Mutating a minibinder against translation initiation factor IF-1

The target was IF-1, a small bacterial protein that binds the small ribosomal subunit during translation initiation. The site was a patch of aliphatic side chains, mostly on strands, bordered by loops rich in lysine and aspartate. The binder, 80 residues long, addressed it with two helices. All structures and outcomes described here were predicted by computation, and none was measured in an experiment.

Target sequence: MKENTIVVDGEVMESLPNTLFKVKIVGSEKVILCYLSGKMRKNYIKILPGDKVNIELTKYDLDRGRIIYRR

Starting binder sequence: HEGEGEEEERERERFEIMLIIIRMAIRSPEVLRQSLKFILDAVERSGKISARRMRRYRRRIRNGEDAKEVLKEMLEELEQ

Computed backbone of the complex, before any changes:
């Protein structure tokens, strides 16, 4: 378990270069910049607009999310 | 400077996301239980509330006040 993190639900809005994504935090209108976890990259997980994901946020960098799971 | 403007924009964005997380916790008991410590730490790290006032908020929760109501007061202070 990672300390100092929370996991929120997200909806992918846009794919960006370098495996970055704009993801809307579910329950809000806020869109943040996200990147794939190393595990998802190693497994070649593809993320497309419309996909539902779980995003990990840290208290140190709330405007950047780590996608840890594609639902 | 673009670099300085970018960091100020990111700081503002981080603050907005912090408020969103607080609002989510206020609406959902499950989120509240999972995120209360995270929220208190994030607000304290932001510097938007003085250390003395943060100690008071934490004390009120420790003493058994409803965490949802304490977060509502904290949110009001943050939004002024």
């Amino acid at each position: 378990m990672k300390e100092n993190t929370i996991v929120v639900d997200g909806e992918v809005m846009e794919s960006l270069p370098n495996t970055l994504f704009k993801v809307k935090i579910v329950g809000s209108e806020k869109v943040i910049l996200c990147y794939l976890s190393g595990k998802m990259r190693k497994n070649y997980i593809k993320i497309l607009p419309g996909d539902k994901v779980n995003i990990e946020l840290t208290k140190y960098d709330l405007d950047r999310g780590r996608i840890i799971y594609r639902r | 400077h673009e670099g300085e403007g970018e960091e100020e924009e990111r700081e503002r964005e981080r603050f907005e996301i912090m408020l969103i997380i607080i609002r989510m916790a206020i609406r959902s008991p499950e989120v509240l239980r999972q995120s209360l410590k995270f929220i208190l730490d994030a607000v304290e790290r932001s510097g938007k509330i003085s250390a003395r006032r943060m100690r008071r908020y934490r004390r009120r929760i420790r003493n058994g006040e409803d965490a949802k109501e304490v977060l509502k007061e904290m949110l009001e202070e943050l939004e002024q």

Each mutant was made from, and compared with, the best design so far, called the template. Mutations were always in the binder.

The first mutant was p.Ile21Leu, in helix 1, where the isoleucine rested against target Ile6. It was computed to be favorable and became the template. The leucine only grazed target Val8 and Leu62, while binder Arg14 gained a salt bridge to target Asp61. Moving the side-chain branch away from the backbone may have let the helix settle better, though such light contacts did not explain the gain.

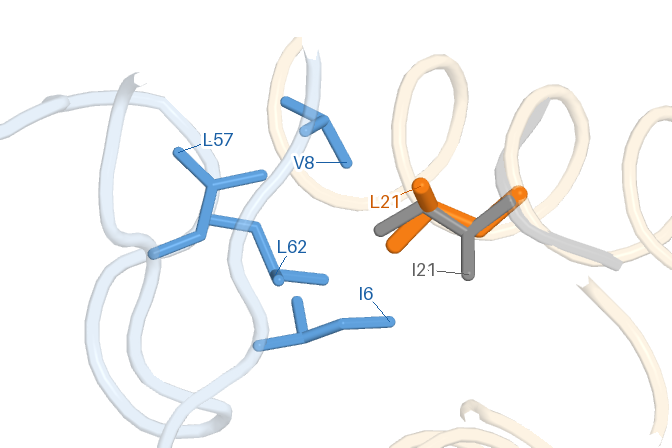
The p.Ile21Leu mutation, with the old side chain gray, the new one orange, and target Ile6, Val8, Leu57 and Leu62 blue. Here and below, any dashes link polar atoms that lie close in one sampled model; the discussion ignores those that don't recur across predictions.

In helix 2, p.Phe38Tyr added a hydroxyl to a ring lying among target Asn4, Thr5, Ile6, Thr58, Lys59 and Leu62. This was computed to be strongly unfavorable. The binder could no longer be placed reliably on the target, perhaps because the site offered the hydroxyl neither room nor a hydrogen-bond partner.

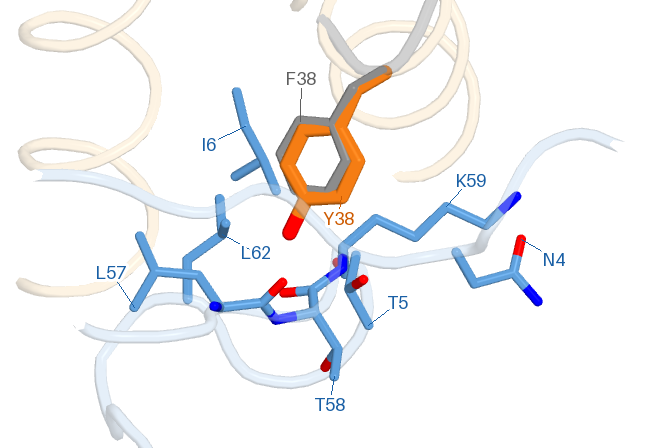
The p.Phe38Tyr mutant laid onto the template's pose, with target Asn4, Thr5, Ile6, Leu57, Thr58, Lys59 and Leu62.

The mutation p.Gln34Lys put a positive charge at a helix 2 position with no consistent target contact. Its computed effect was neutral, and the template stood. The lysine found no lasting partner either, which probably explained the indifference.

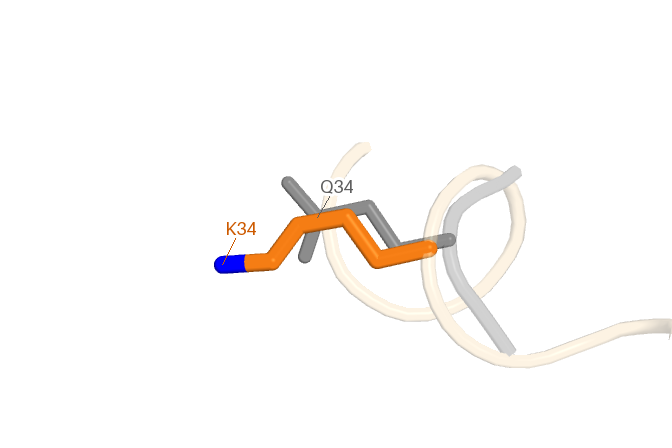
The p.Gln34Lys mutation, with no target residue near enough to draw.

One residue along, p.Ser35Leu enlarged a side chain that just brushed target Ile6. The change was computed to be highly unfavorable. Leucine did pack against Ile6, but binder Ile20 lost its contact with target Ser28, and binder Asp41 its packing on target Lys59. The extra bulk may have wedged the partners apart elsewhere.

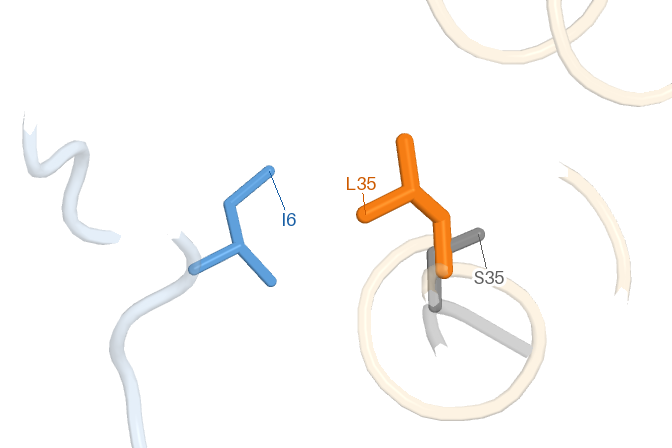
The p.Ser35Leu mutation beside target Ile6.

With p.Phe38His, an imidazole replaced the phenyl ring that spanned target Asn4 to Ile6 and the region around target Lys59. It was computed to be strongly unfavorable. As with tyrosine, no trustworthy arrangement of the complex emerged. One replacement was larger and the other smaller, but both were more polar, suggesting that this spot suited a nonpolar ring.

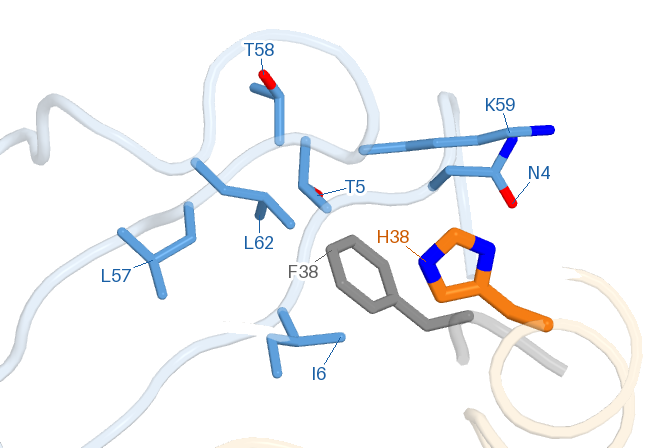
The p.Phe38His mutation among target Asn4, Thr5, Ile6, Leu57, Thr58, Lys59 and Leu62.

The double mutant p.Glu13Thr/p.Ile17Val altered helix 1. Glu13 had lain against target Lys30 and Asp63, pairing with the former's charge but sharing the latter's, and Ile17 had touched target Lys30, Ile32, Leu62 and Asp63. The pair was computed to be favorable and was carried forward. Thr13 kept both neighbors without carrying a charge, and Val17 packed against target Ile25 and Leu62. Binder Arg14 lost its bridge to target Asp61, and binder Arg27 its hydrogen bond to the backbone of target Gly27. Relieved repulsion and a better fit were both plausible, but this mutant could not separate them.

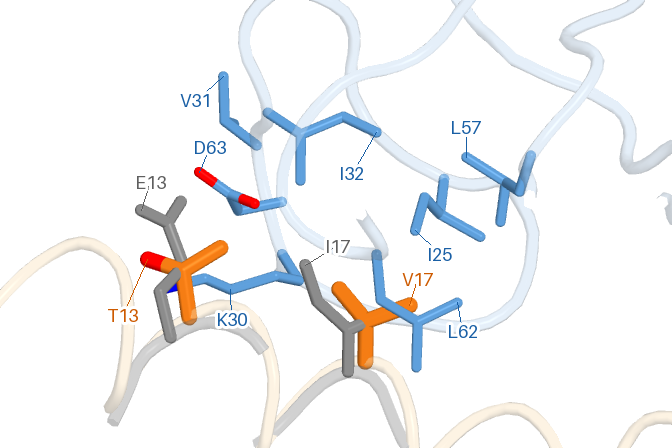
The p.Glu13Thr/p.Ile17Val mutations with target Ile25, Lys30, Val31, Ile32, Leu57, Leu62 and Asp63.

On the new template, p.Gln34Lys came up again, the glutamine still lacking a stable target partner. It was computed to be neutral and was not kept. Lysine again made no persistent contact, so the position seemed to lie outside the working interface.

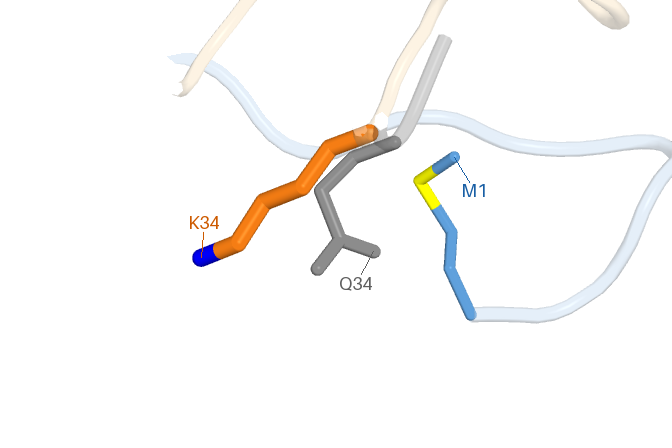
The p.Gln34Lys mutation with target Met1.

Next came p.Lys37Arg/p.Arg45Pro in helix 2. Lys37 had touched target Glu3 and sat near the like charge of target Lys59, while Arg45 had leaned on target Lys59 and Tyr60. Together they were computed to make little difference, and neither was retained. Both new residues lacked steady target contacts, and binder Asp41 lost its salt bridge to Lys59, although binder Ala42 now packed against that lysine. Having less positive charge beside Lys59 may have offset the losses and proline's usual cost in a helix.

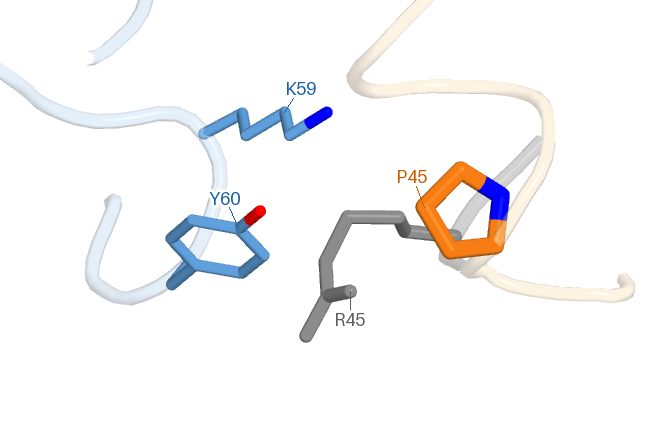
The p.Arg45Pro mutation with target Lys59 and Tyr60.

The mutation p.Arg14Gln neutralized a helix 1 residue that lay against target Leu62 and Asp63 and formed a salt bridge with the aspartate. The computed outcome was essentially unchanged, as was the template. Glutamine preserved the packing without the bridge, implying that this ion pair contributed little.

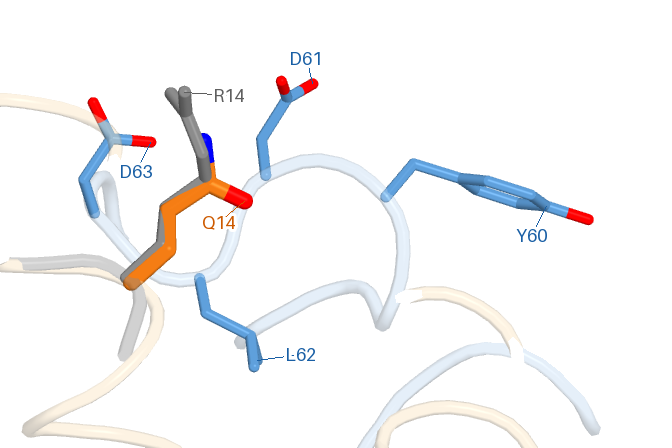
The p.Arg14Gln mutation with target Tyr60, Asp61, Leu62 and Asp63.

The reversion p.Val17Ile restored a methyl group where valine met target Ile25 and Leu62. It was computed to be unfavorable. Isoleucine kept Leu62 but exchanged Ile25 for target Lys30 and Ile32. This isolated position 17: with binder Thr13 present, valine was preferred, probably because it fitted better toward Ile25.

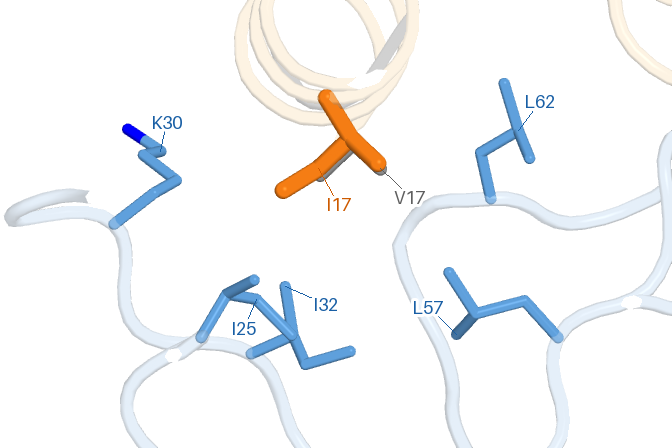
The p.Val17Ile mutation with target Ile25, Lys30, Ile32, Leu57 and Leu62.

In p.Glu16Leu, a hydrophobic residue replaced a helix 1 glutamate that both lay against target Lys30 and paired with its charge. The swap was computed to be unfavorable. Leucine scarcely reached the lysine, so the likely cost was a salt bridge surrendered with little packing in return.

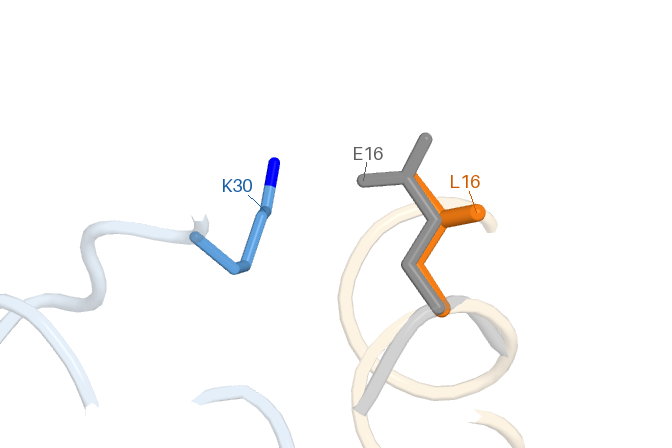
The p.Glu16Leu mutation beside target Lys30.

A helical turn away, p.Ile20Thr put a smaller, polar residue where isoleucine covered target Ser28 and Lys30. This was computed to be unfavorable. Threonine stayed against Ser28 and hydrogen-bonded to it, but lost Lys30. A hydrogen bond that water could also supply was apparently poor compensation for packing along the lysine.

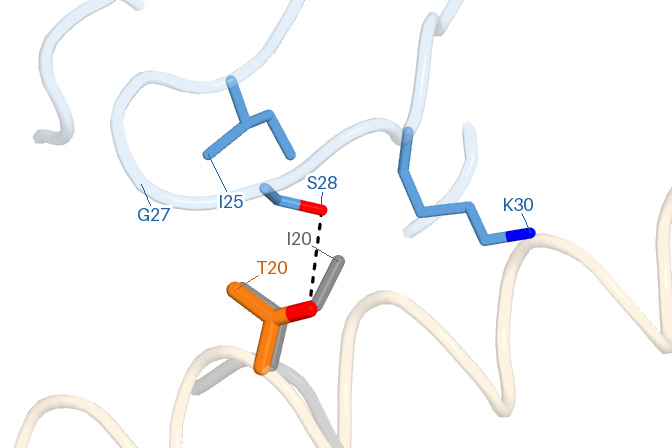
The p.Ile20Thr mutation with target Ile25, Gly27, Ser28 and Lys30.

The mutation p.Arg45Leu replaced the helix 2 arginine resting on target Lys59 and Tyr60. Computed to be favorable, it entered the template. Leucine held both contacts and presumably gained by removing a positive charge near Lys59. That fitted the neutral proline-containing mutant, which had shed the charge but the packing too.

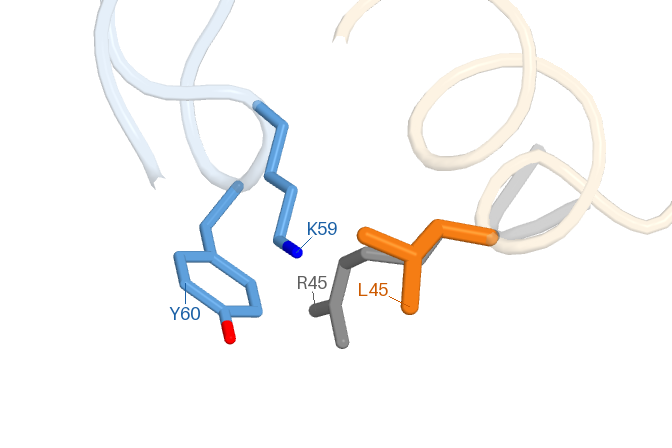
The p.Arg45Leu mutation with target Lys59 and Tyr60.

With p.Arg14Glu, the charge was reversed on the side chain that touched target Leu62 and bridged to target Asp63. The result was computed to be neutral, and arginine stayed. Glutamate still packed against both, despite sitting near the negative charges of target Asp61 and Asp63. Binder Lys37 was also no longer close to target Lys59, which may have compensated, but packing again seemed to matter more than charge at position 14.

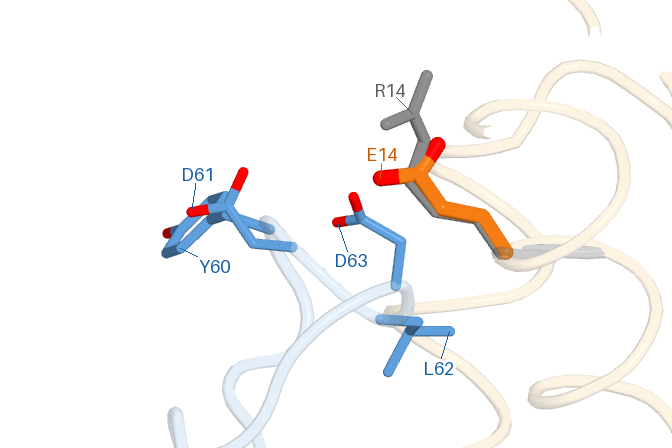
The p.Arg14Glu mutation with target Tyr60, Asp61, Leu62 and Asp63.

The mutant p.Arg14Lys/p.Asp41Arg changed both helices. Arg14 had its packing on target Leu62 and bridge to target Asp63, and Asp41 lay against target Lys59 in another salt bridge. The combination was computed to be unfavorable. Lys14 kept the packing but not the bridge, and Arg41 brought a positive charge up against Lys59. Since position 14 had tolerated other changes, repulsion at position 41 was the likelier cause, although that mutation was never tested alone.

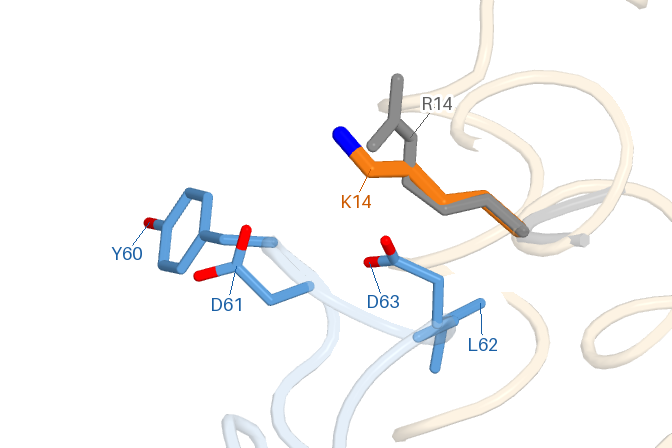
The p.Arg14Lys mutation with target Tyr60, Asp61, Leu62 and Asp63.

Early in helix 1, p.Arg10Leu removed an arginine that packed and paired with target Asp63 while sitting near target Arg64. It was computed to have no appreciable effect and was not adopted. Leucine remained against Asp63, and the loss of an attraction may have been balanced by the loss of a repulsion.

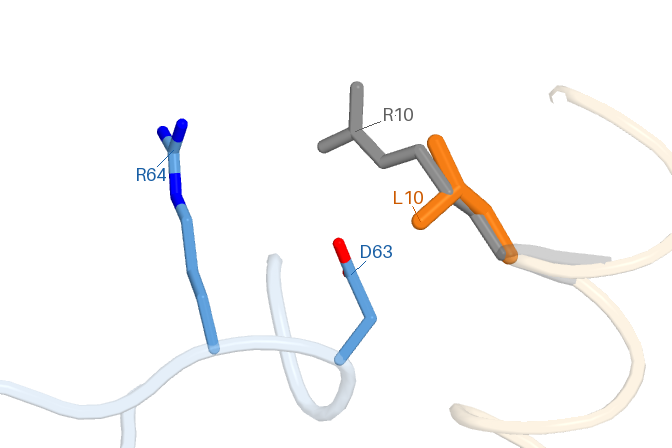
The p.Arg10Leu mutation with target Asp63 and Arg64.

The mutation p.Thr13Ser trimmed a methyl group from the residue touching target Lys30 and Asp63. It was computed to be neutral, so threonine remained. Serine hydrogen-bonded to Lys30, binder Val17 picked up packing on that lysine, and binder Arg10 shifted its packing from Asp63 to target Arg64. These small exchanges apparently cancelled.

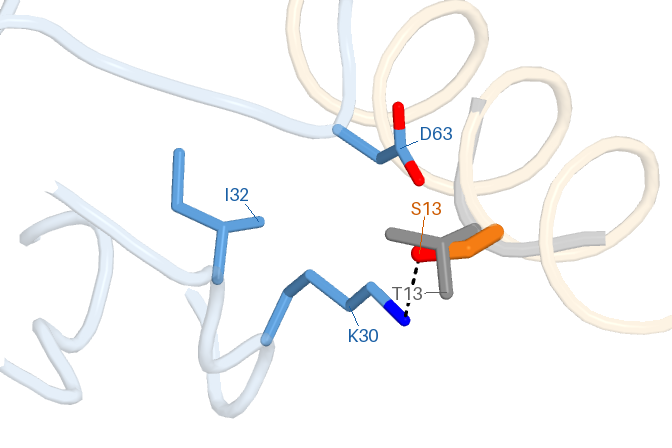
The p.Thr13Ser mutation with target Lys30, Ile32 and Asp63.

The best design overall carried p.Glu13Thr/p.Ile17Val/p.Ile21Leu/p.Arg45Leu. It was computed to be far more favorable than the starting binder, and its interface was predicted with confidence.

Final binder sequence: HEGEGEEEERERTRFEVMLILIRMAIRSPEVLRQSLKFILDAVELSGKISARRMRRYRRRIRNGEDAKEVLKEMLEELEQ

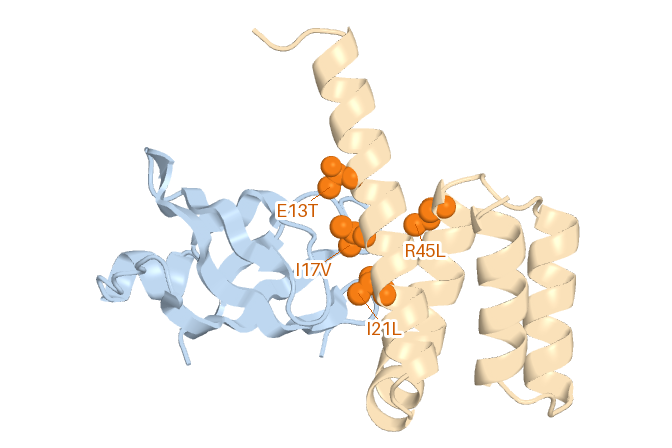
The whole final complex, with the target pale blue, the binder pale orange, and side chains that differ from the start as orange spheres.

Taken together, the predictions favored a closely fitted nonpolar center. Binder position 38 called for phenylalanine, set among target Ile6, Leu57, Leu62 and their neighbors. Helix 1 did best with valine at 17 against target Ile25 and Leu62, isoleucine at 20 over target Ser28 and Lys30, and leucine at 21, which met target Leu57 in the final model. Binder Met18 also touched target Leu62 but was never varied.

Around that center, the predictions favored an acid at binder position 16 facing target Lys30, probably another at 41 facing target Lys59, and leucine at 45 on target Lys59 and Tyr60. A small hydroxyl-bearing residue served at 13, while positions 10, 14 and 34 tolerated the substitutions tried. They argued against a polar ring at 38, a bulky residue at 35, an extra methyl at 17, a small polar residue at 20, a hydrophobic replacement for the acid at 16 and, less certainly, a positive charge at 41.